# Changing a minibinder against a nuclear receptor protein

The target is a nuclear receptor domain-containing protein from Protostomia.

Target sequence: MDTSTSIRAETSSVATSVSVPSSTPGHKRPESLCRVCGDKASGKHYGVPSCDGCRGFFKRSIRRNLDYVCKENGTCIVDVTRRNQCQACRFKKCIDVNMKKDGKF

Starting binder: QPEFELSEEAREDFLMLYNNVRNKIRRGEPREEIRRLVKSFKKDLGIPDPDIFVSRMKRVLERQLPPSDYEEADEVVRFVKEILEEDQQ

Folding the sequences together gives this model.
């Protein structure tokens, strides 16, 4: 009986919703939490709940065609206190949670 | 007495600028592309004086980067300063 986190369907992003099969039916995050870093969301931006920090980060990244390189292996933790330690992983997380230019409203 | 703390957004912008200028230099991208990028951050940060701009950028980098990266950071900061000085002319 595995509560395995084995949700690696190849096209699946790192934001694959981890299902605990039976005991905790999705604690879906309320719209009040940033899908990127878990800070308090200021609303929906680019199609997902996000904080002002991640909203601005994503906006400036895509407007300027910014490109980031992770110094580790692309698995840096992105949370409120560490989101500025690896901008590559923060940006990847923005993409993985489906932030999209067309979701601006 | 500069209790003048950079906001989290400003620190983020300086790091963002550093990482991307460094990458563009390493890839040999045209100077004009780098100039466009630097001007965009200058506008957002609202710091028109090049000496003040790079002083704050350097301070952010020294707090965020390991010492082994300081020499590379200095090279990038010098490149940014040149662009900012050209923009003043």
């Amino acid at each position: 009986m595995d509560t395995s986190t084995s949700i690696r369907a190849e096209t699946s992003s790192v934001a694959t919703s981890v299902s605990v099969p039976s005991s905790t039916p999705g604690h879906k995050r309320p719209e009040s939490l940033c899908r990127v870093c878990g800070d308090k969301a200021s609303g929906k931006h680019y199609g997902v709940p996000s904080c002002d920090g991640c909203r601005g980060f994503f906006k400036r990244s895509i407007r300027r065609n910014l490109d980031y390189v992770c110094k580790e292996n692309g698995t840096c933790i992105v949370d409120v206190t560490r989101r500025n330690q690896c901008q590559a992983c923060r940006f990847k997380k923005c993409i993985d949670v489906n932030m999209k230019k067309d979701g601006k409203f | 007495q500069p209790e003048f703390e950079l906001s989290e957004e400003a620190r983020e912008d300086f790091l963002m600028l550093y990482n991307n200028v460094r990458n563009k230099i390493r890839r040999g991208e045209p100077r004009e592309e780098i100039r466009r990028l630097v001007k965009s951050f200058k506008k957002d940060l609202g710091i028109p004086d090049p000496d003040i701009f790079v002083s704050r950028m350097k301070r952010v980098l020294e707090r965020q980067l390991p010492p082994s990266d300081y020499e590379e950071a200095d090279e990038v900061v010098r490149f940014v300063k040149e662009i900012l000085e050209e923009d003043q002319q």

All structures and binding outcomes here are computed predictions, not measurements.

## D13P, M16P and S40E

Binder Asp13 forms a salt bridge with target Arg60, Met16 nestles among target Phe57, Leu66, Tyr68 and Gln87, and Ser40 hydrogen-bonds to target Arg64. Is the binder improved by D13P, M16P and S40E?

It appears not; predicted binding worsens greatly, and the starting design remains the incumbent. No reliable complex emerges, perhaps because the prolines, lacking backbone amide hydrogens, disrupt the binder's first helix.

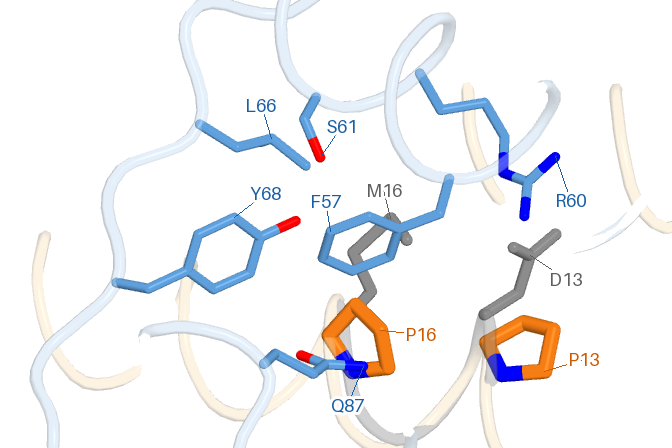
M16P and D13P on the earlier pose near target Phe57, Arg60 and Leu66, with old side chains gray, new ones orange and target residues blue. Here and below, any dashes link polar atoms that lie close in one sampled model; the description keeps to bonds found in a majority of the models.

## V38A and V60S

Binder Val38 and Val60, in the second and third helices, make no lasting target contact. How do V38A and V60S change affinity?

They are predicted to raise it greatly, making this mutant the incumbent. Neither smaller residue engages the target, so contacts do not explain the gain.

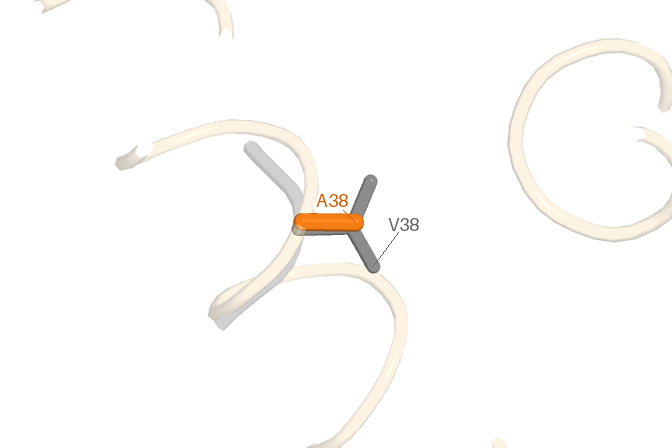
V38A, with no target residue nearby.

## E9P and E72F

Binder Glu9 pairs with target Arg60, while Glu72, in the fourth helix, grazes target Lys71. What do E9P and E72F do to affinity?

They lower it in the prediction, so the incumbent stays. Pro9 only brushes target Arg60, and Phe72 has no lasting partner. Target Arg64 gains binder Asp13 but loses its Leu37 contact and Ser40 hydrogen bond. The missing Glu9 salt bridge plausibly contributes.

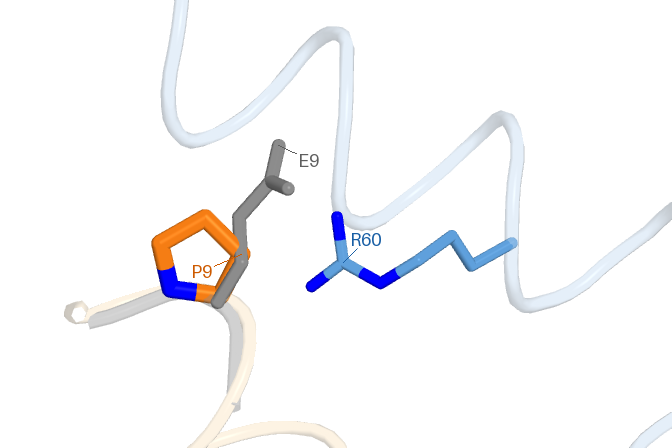
E9P beside target Arg60.

## E8W and N19S

Binder Glu8 pairs with target Arg83, and Asn19 hydrogen-bonds to target Gln87. Would the mutant with E8W and N19S outcompete the incumbent?

No, it is predicted to lose badly, and its placement is uncertain. Tryptophan lacks the charge and serine is shorter, so both polar links may fail.

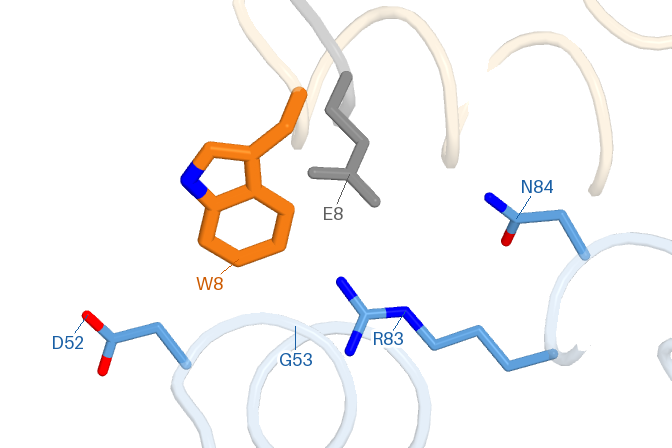
E8W near target Arg83 and Asn84.

## E9R, E12D and L15I

Binder Glu9 and Glu12 share target Arg60, Glu12 also pairs with target Arg90, and Leu15 rests against target Gln87. Is it true that E9R, E12D and L15I would leave binding unaffected?

No, modelled binding drops sharply, and the mutant is discarded. With no dependable structure, likely causes are Arg9 repelling target Arg60 and the shorter Asp12 failing to span both arginines.

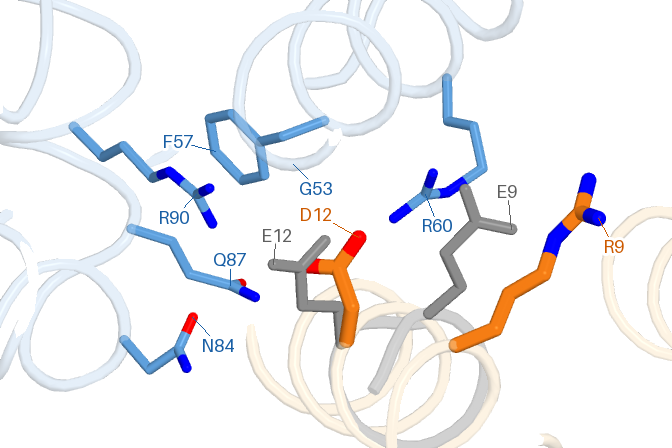
E12D and E9R on the earlier pose, near target Arg60 and Arg90.

## M16K and F41Y

Binder Met16 fills a patch including target Phe57, Arg60 and Leu66, while Phe41 leans on target Arg64. Do M16K and F41Y reduce binding?

Yes, predicted binding falls steeply, so neither is kept. The pose is unresolved, but lysine probably suits this patch poorly, bringing positive charge among hydrophobic groups and beside an arginine.

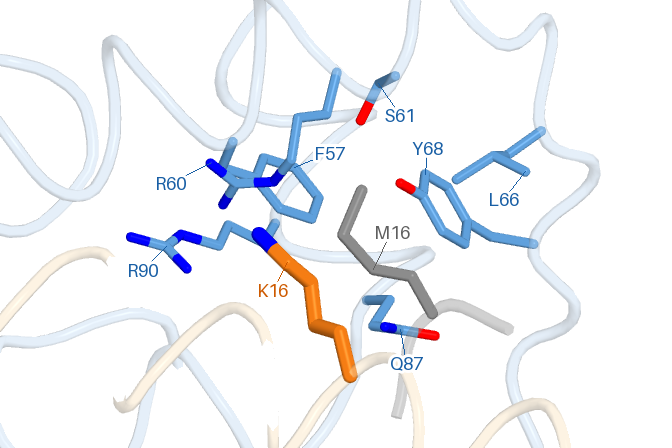
M16K among target Phe57, Arg60, Leu66 and Tyr68.

## S40M and I52A

Binder Ser40 hydrogen-bonds to target Arg64, while Ile52, in the third helix, has no regular target partner. Is the binder improved by S40M and I52A?

It appears so; predicted binding rises, and both changes join the incumbent. Met40 lies against target Arg64. Binder Asp13 gains a salt bridge to that arginine and Phe41 reaches target Leu66, although Asp13, Met16 and Leu37 lose some packing. Methionine may suit arginine's hydrocarbon stem, but neither change is tested alone.

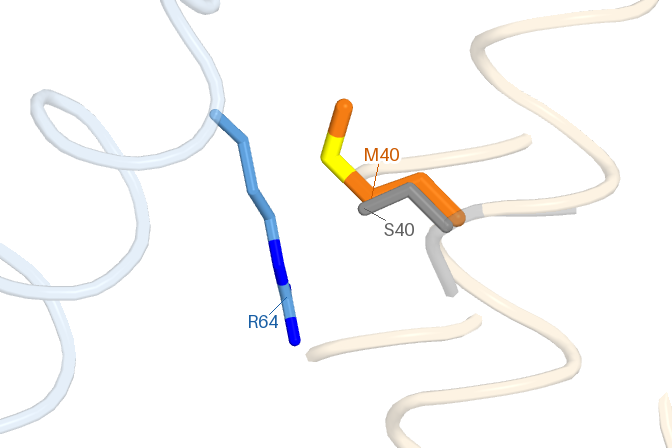
S40M beside target Arg64.

## E12F and F41E

Binder Glu12 bridges target Arg60 and Arg90, and Phe41 contacts target Arg64 and Leu66. How do E12F and F41E change affinity?

They lower computed affinity greatly, leaving no trustworthy pose, and the incumbent stands. Removing a charge between arginines while adding one beside leucine probably mismatches both sites.

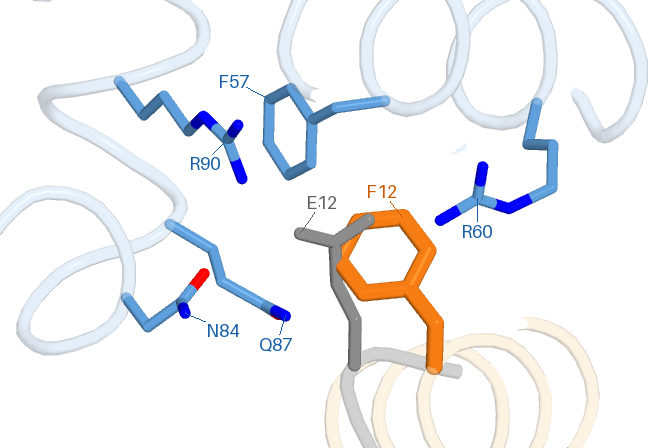
E12F on the earlier pose, near target Arg60 and Arg90.

## E8S, L15Y and D44R

Binder Glu8 and Asp44 pair with target Arg83 and Arg64 respectively, while Leu15 skims target Asn84 and Gln87. What do E8S, L15Y and D44R do to affinity?

They are expected to lower it sharply and are dropped. No clear binding mode appears, plausibly because both salt bridges vanish and Arg44 faces a like charge.

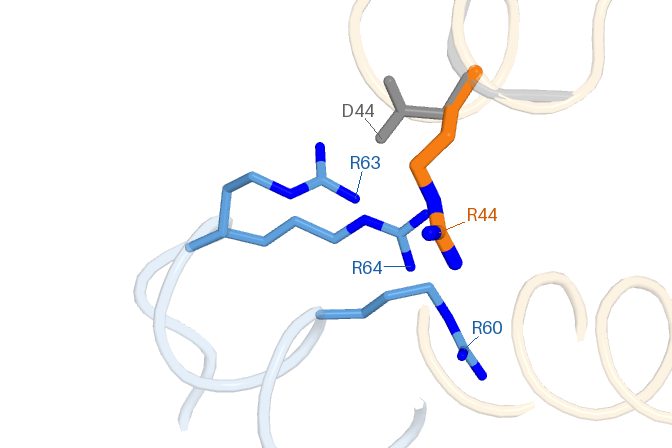
D44R on the earlier pose, near target Arg60, Arg63 and Arg64.

## M16S and N20L

Binder Met16 contacts target Phe57, Arg60 and Leu66. Binder Asn20 touches that leucine and hydrogen-bonds to the backbone of target Asp67. Would the mutant with M16S and N20L outcompete the incumbent?

No, it is predicted to lose heavily. Ser16 hydrogen-bonds to target Gln87, Leu20 lies along target Leu66, Asp67 and Tyr68, and binder Glu12 leaves target Phe57. The new contacts apparently cannot replace methionine's bulk and asparagine's hydrogen bond.

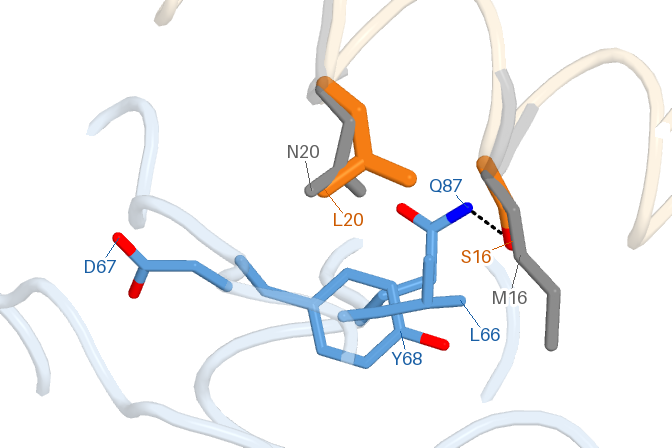
M16S and N20L near target Leu66, Asp67, Tyr68 and Gln87.

## E8D and D13A

Binder Glu8 pairs with target Arg83, and Asp13 with target Arg60 and Arg64. Is it true that E8D and D13A would leave binding unaffected?

No, predicted binding plunges, and the incumbent remains. The geometry is uncertain, but alanine cannot form salt bridges, and Asp8 may fall short of its partner.

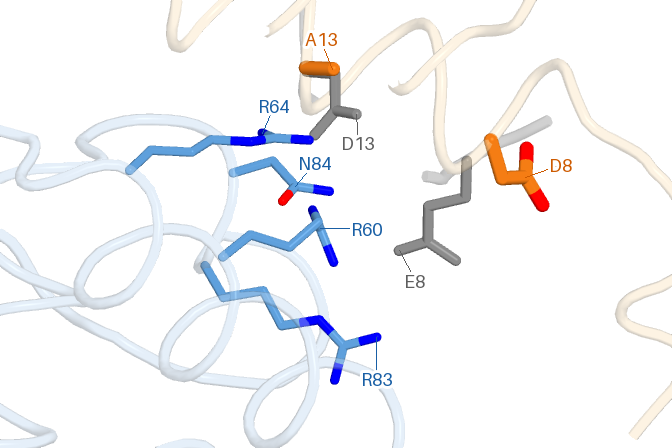
D13A and E8D on the earlier pose, near target Arg60, Arg64 and Arg83.

## N23Y, L37Y and D44Q

Binder Asn23 touches target Val69, Leu37 grazes target Leu66, and Asp44 pairs with target Arg64. Do N23Y, L37Y and D44Q reduce binding?

Yes, severely in the model, which cannot place this mutant reliably, and it is set aside. Neutral glutamine forfeits a salt bridge, and the tyrosines may crowd the interface.

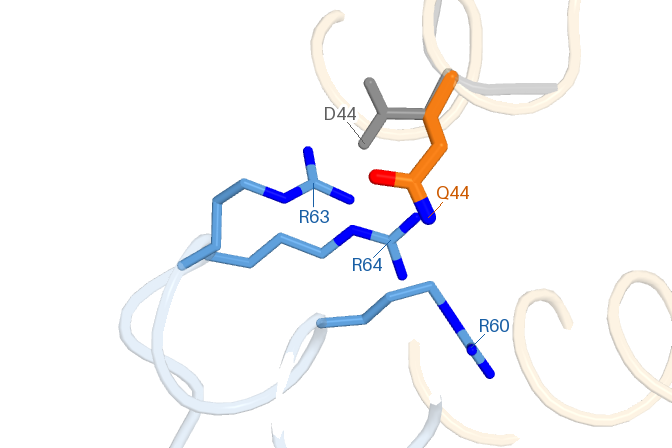
D44Q on the earlier pose, near target Arg60, Arg63 and Arg64.

## N23I and R56Y

Binder Asn23 meets target Val69, while binder Arg56, in the third helix, makes no persistent target contact. Is the binder improved by N23I and R56Y?

It appears not; predicted binding is far worse, with no settled pose, so neither is retained. Isoleucine should be compatible with a neighbouring valine, and the contacts leave this loss unexplained.

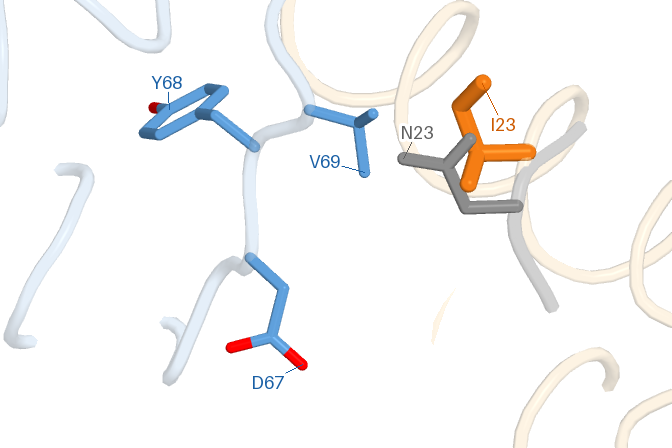
N23I near target Asp67, Tyr68 and Val69.

## N20K and R27H

Binder Asn20 hydrogen-bonds to the backbone of target Asp67, whose side chain pairs with binder Arg27. How do N20K and R27H change affinity?

They lower predicted affinity greatly, and the incumbent holds. No convincing complex forms. Both links may be lost, since lysine is longer than asparagine and histidine is mostly neutral.

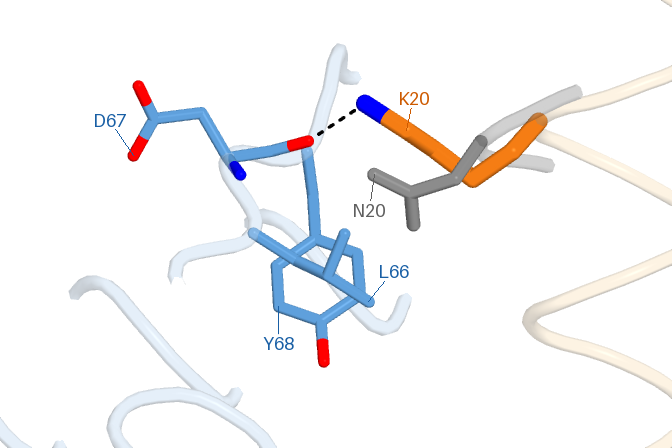
N20K near target Leu66, Asp67 and Tyr68.

## E12M, L15P and D44Y

Binder Glu12 pairs with target Arg60 and Arg90, Leu15 brushes target Asn84 and Gln87, and Asp44 pairs with target Arg64. What do E12M, L15P and D44Y do to affinity?

They sharply lower modelled affinity and are rejected. The pose becomes doubtful, probably because two acids disappear while proline strains the first helix.

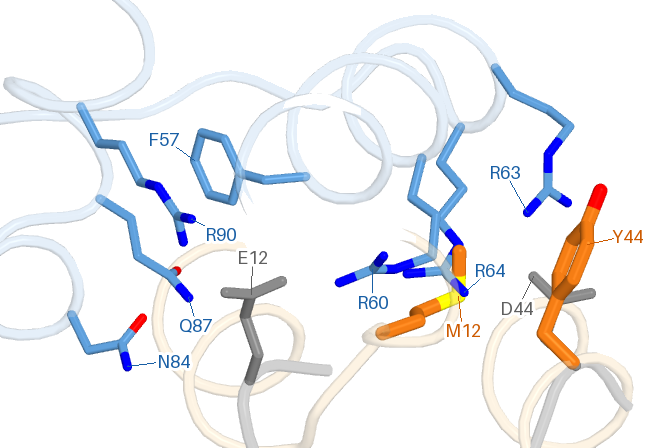
D44Y and E12M on the earlier pose, near target Arg60, Arg64 and Arg90.

## N20I and N23E

Binder Asn20 contacts target Leu66 and the Asp67 backbone, and Asn23 touches target Val69. Would the mutant with N20I and N23E outcompete the incumbent?

No, it is predicted to trail far behind, without a well-defined pose. Isoleucine's side chain cannot hydrogen-bond, and Glu23 may be repelled by target Asp67.

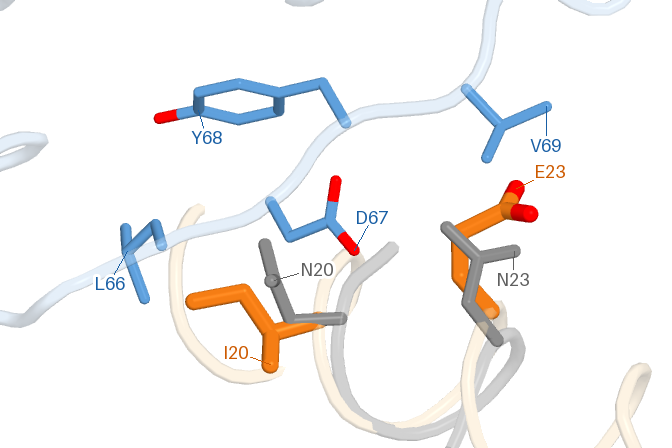
N20I and N23E on the earlier pose, near target Leu66, Asp67 and Val69.

## N23V, R26M and S68K

Binder Asn23 touches target Val69, while binder Arg26 and Ser68 lack lasting target contacts. Is it true that N23V, R26M and S68K would leave binding unaffected?

No, predicted binding rises, and this mutant becomes the incumbent. Val23 and Met26 both rest against target Val69, while binder Lys68 stays unengaged. Binder Glu12 and Tyr18 gain hydrogen bonds to target Asn84 and Lys71 respectively. Hydrophobic cover for target Val69 plausibly helps, though the changes' effects cannot be separated.

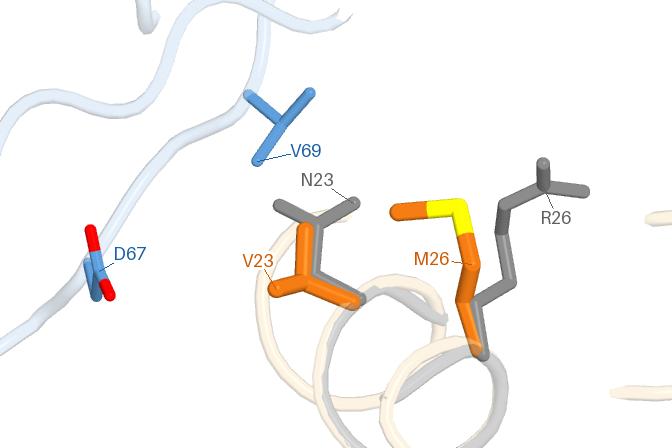
N23V and R26M near target Asp67 and Val69.

## E12R, Y18W and R22D

Binder Glu12 bridges target Arg60 and Arg90, and Tyr18 hydrogen-bonds to target Lys71. Binder Arg22 lies beside that lysine and bonds to the backbone of target Val69. Do E12R, Y18W and R22D reduce binding?

Yes, computed binding falls drastically, leaving the pose uncertain and the incumbent in place. Although Asp22 could attract the lysine, repulsion at Arg12 and disrupted hydrogen bonds probably outweigh that.

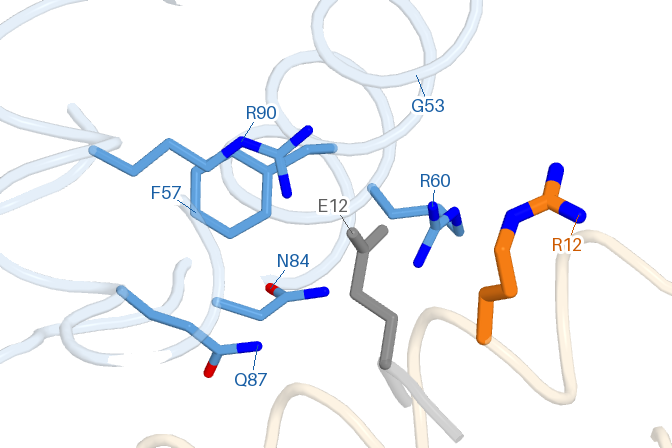
E12R on the earlier pose, near target Arg60 and Arg90.

## V23A and I47V

Binder Val23 touches target Val69, while Ile47, in a binder loop, has no consistent target contact. Is the binder improved by V23A and I47V?

It appears not; predicted binding is about the same, so the incumbent stays. Ala23 still reaches target Val69, suggesting that a small nonpolar group suffices, and Val47 remains unengaged. Binder Asn20 gains contact with target Tyr68, while Glu12 loses packing against target Asn84.

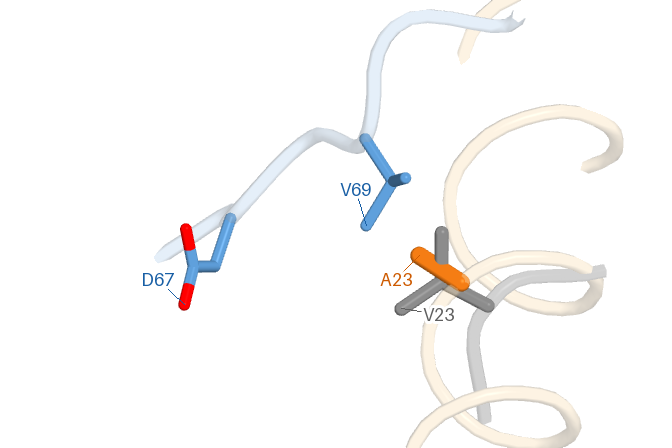
V23A near target Asp67 and Val69.

## What this target wants

The best design carries V38A, V60S, S40M, I52A, N23V, R26M and S68K, and is predicted to bind far better than the start, with a confidently modelled interface.

Final binder: QPEFELSEEAREDFLMLYNNVRVKIMRGEPREEIRRLAKMFKKDLGIPDPDAFVSRMKRSLERQLPPKDYEEADEVVRFVKEILEEDQQ

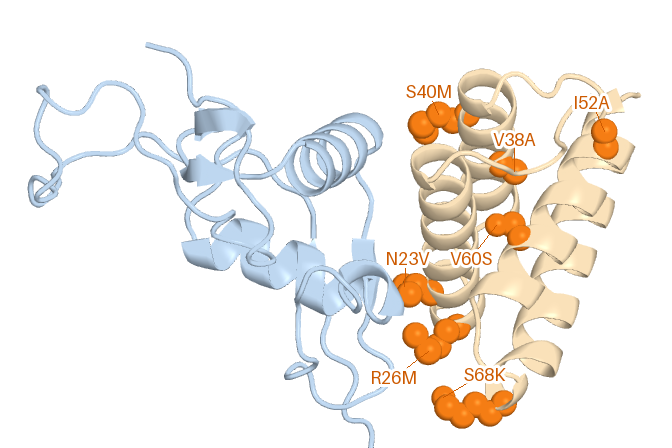
The final complex, with the target pale blue, the binder pale orange and changed side chains as orange spheres.

The predictions favor acids facing the target's arginines: binder Glu8, Glu9, Glu12, Asp13 and Asp44 against target Arg60, Arg64, Arg83 and Arg90. They favor nonpolar side chains alongside: binder Met16 at target Phe57 and Leu66, Met40 and Phe41 at target Arg64, and Met26 with valine or alanine at position 23 at target Val69. Polar links complete the interface, from binder Asn19 to target Gln87, Asn20 and Arg27 to target Asp67, and Tyr18, Asp69 and Glu72 to target Lys71.

They disfavor neutralizing, reversing or shortening the arginine-facing acids, replacing Asn20, making position 16 polar, and putting proline into the binding stretch of the first helix. Positions outside the interface also deserve attention, since V38A with V60S gives the largest predicted gain. Every mutant combines changes, so each single-position preference remains an inference.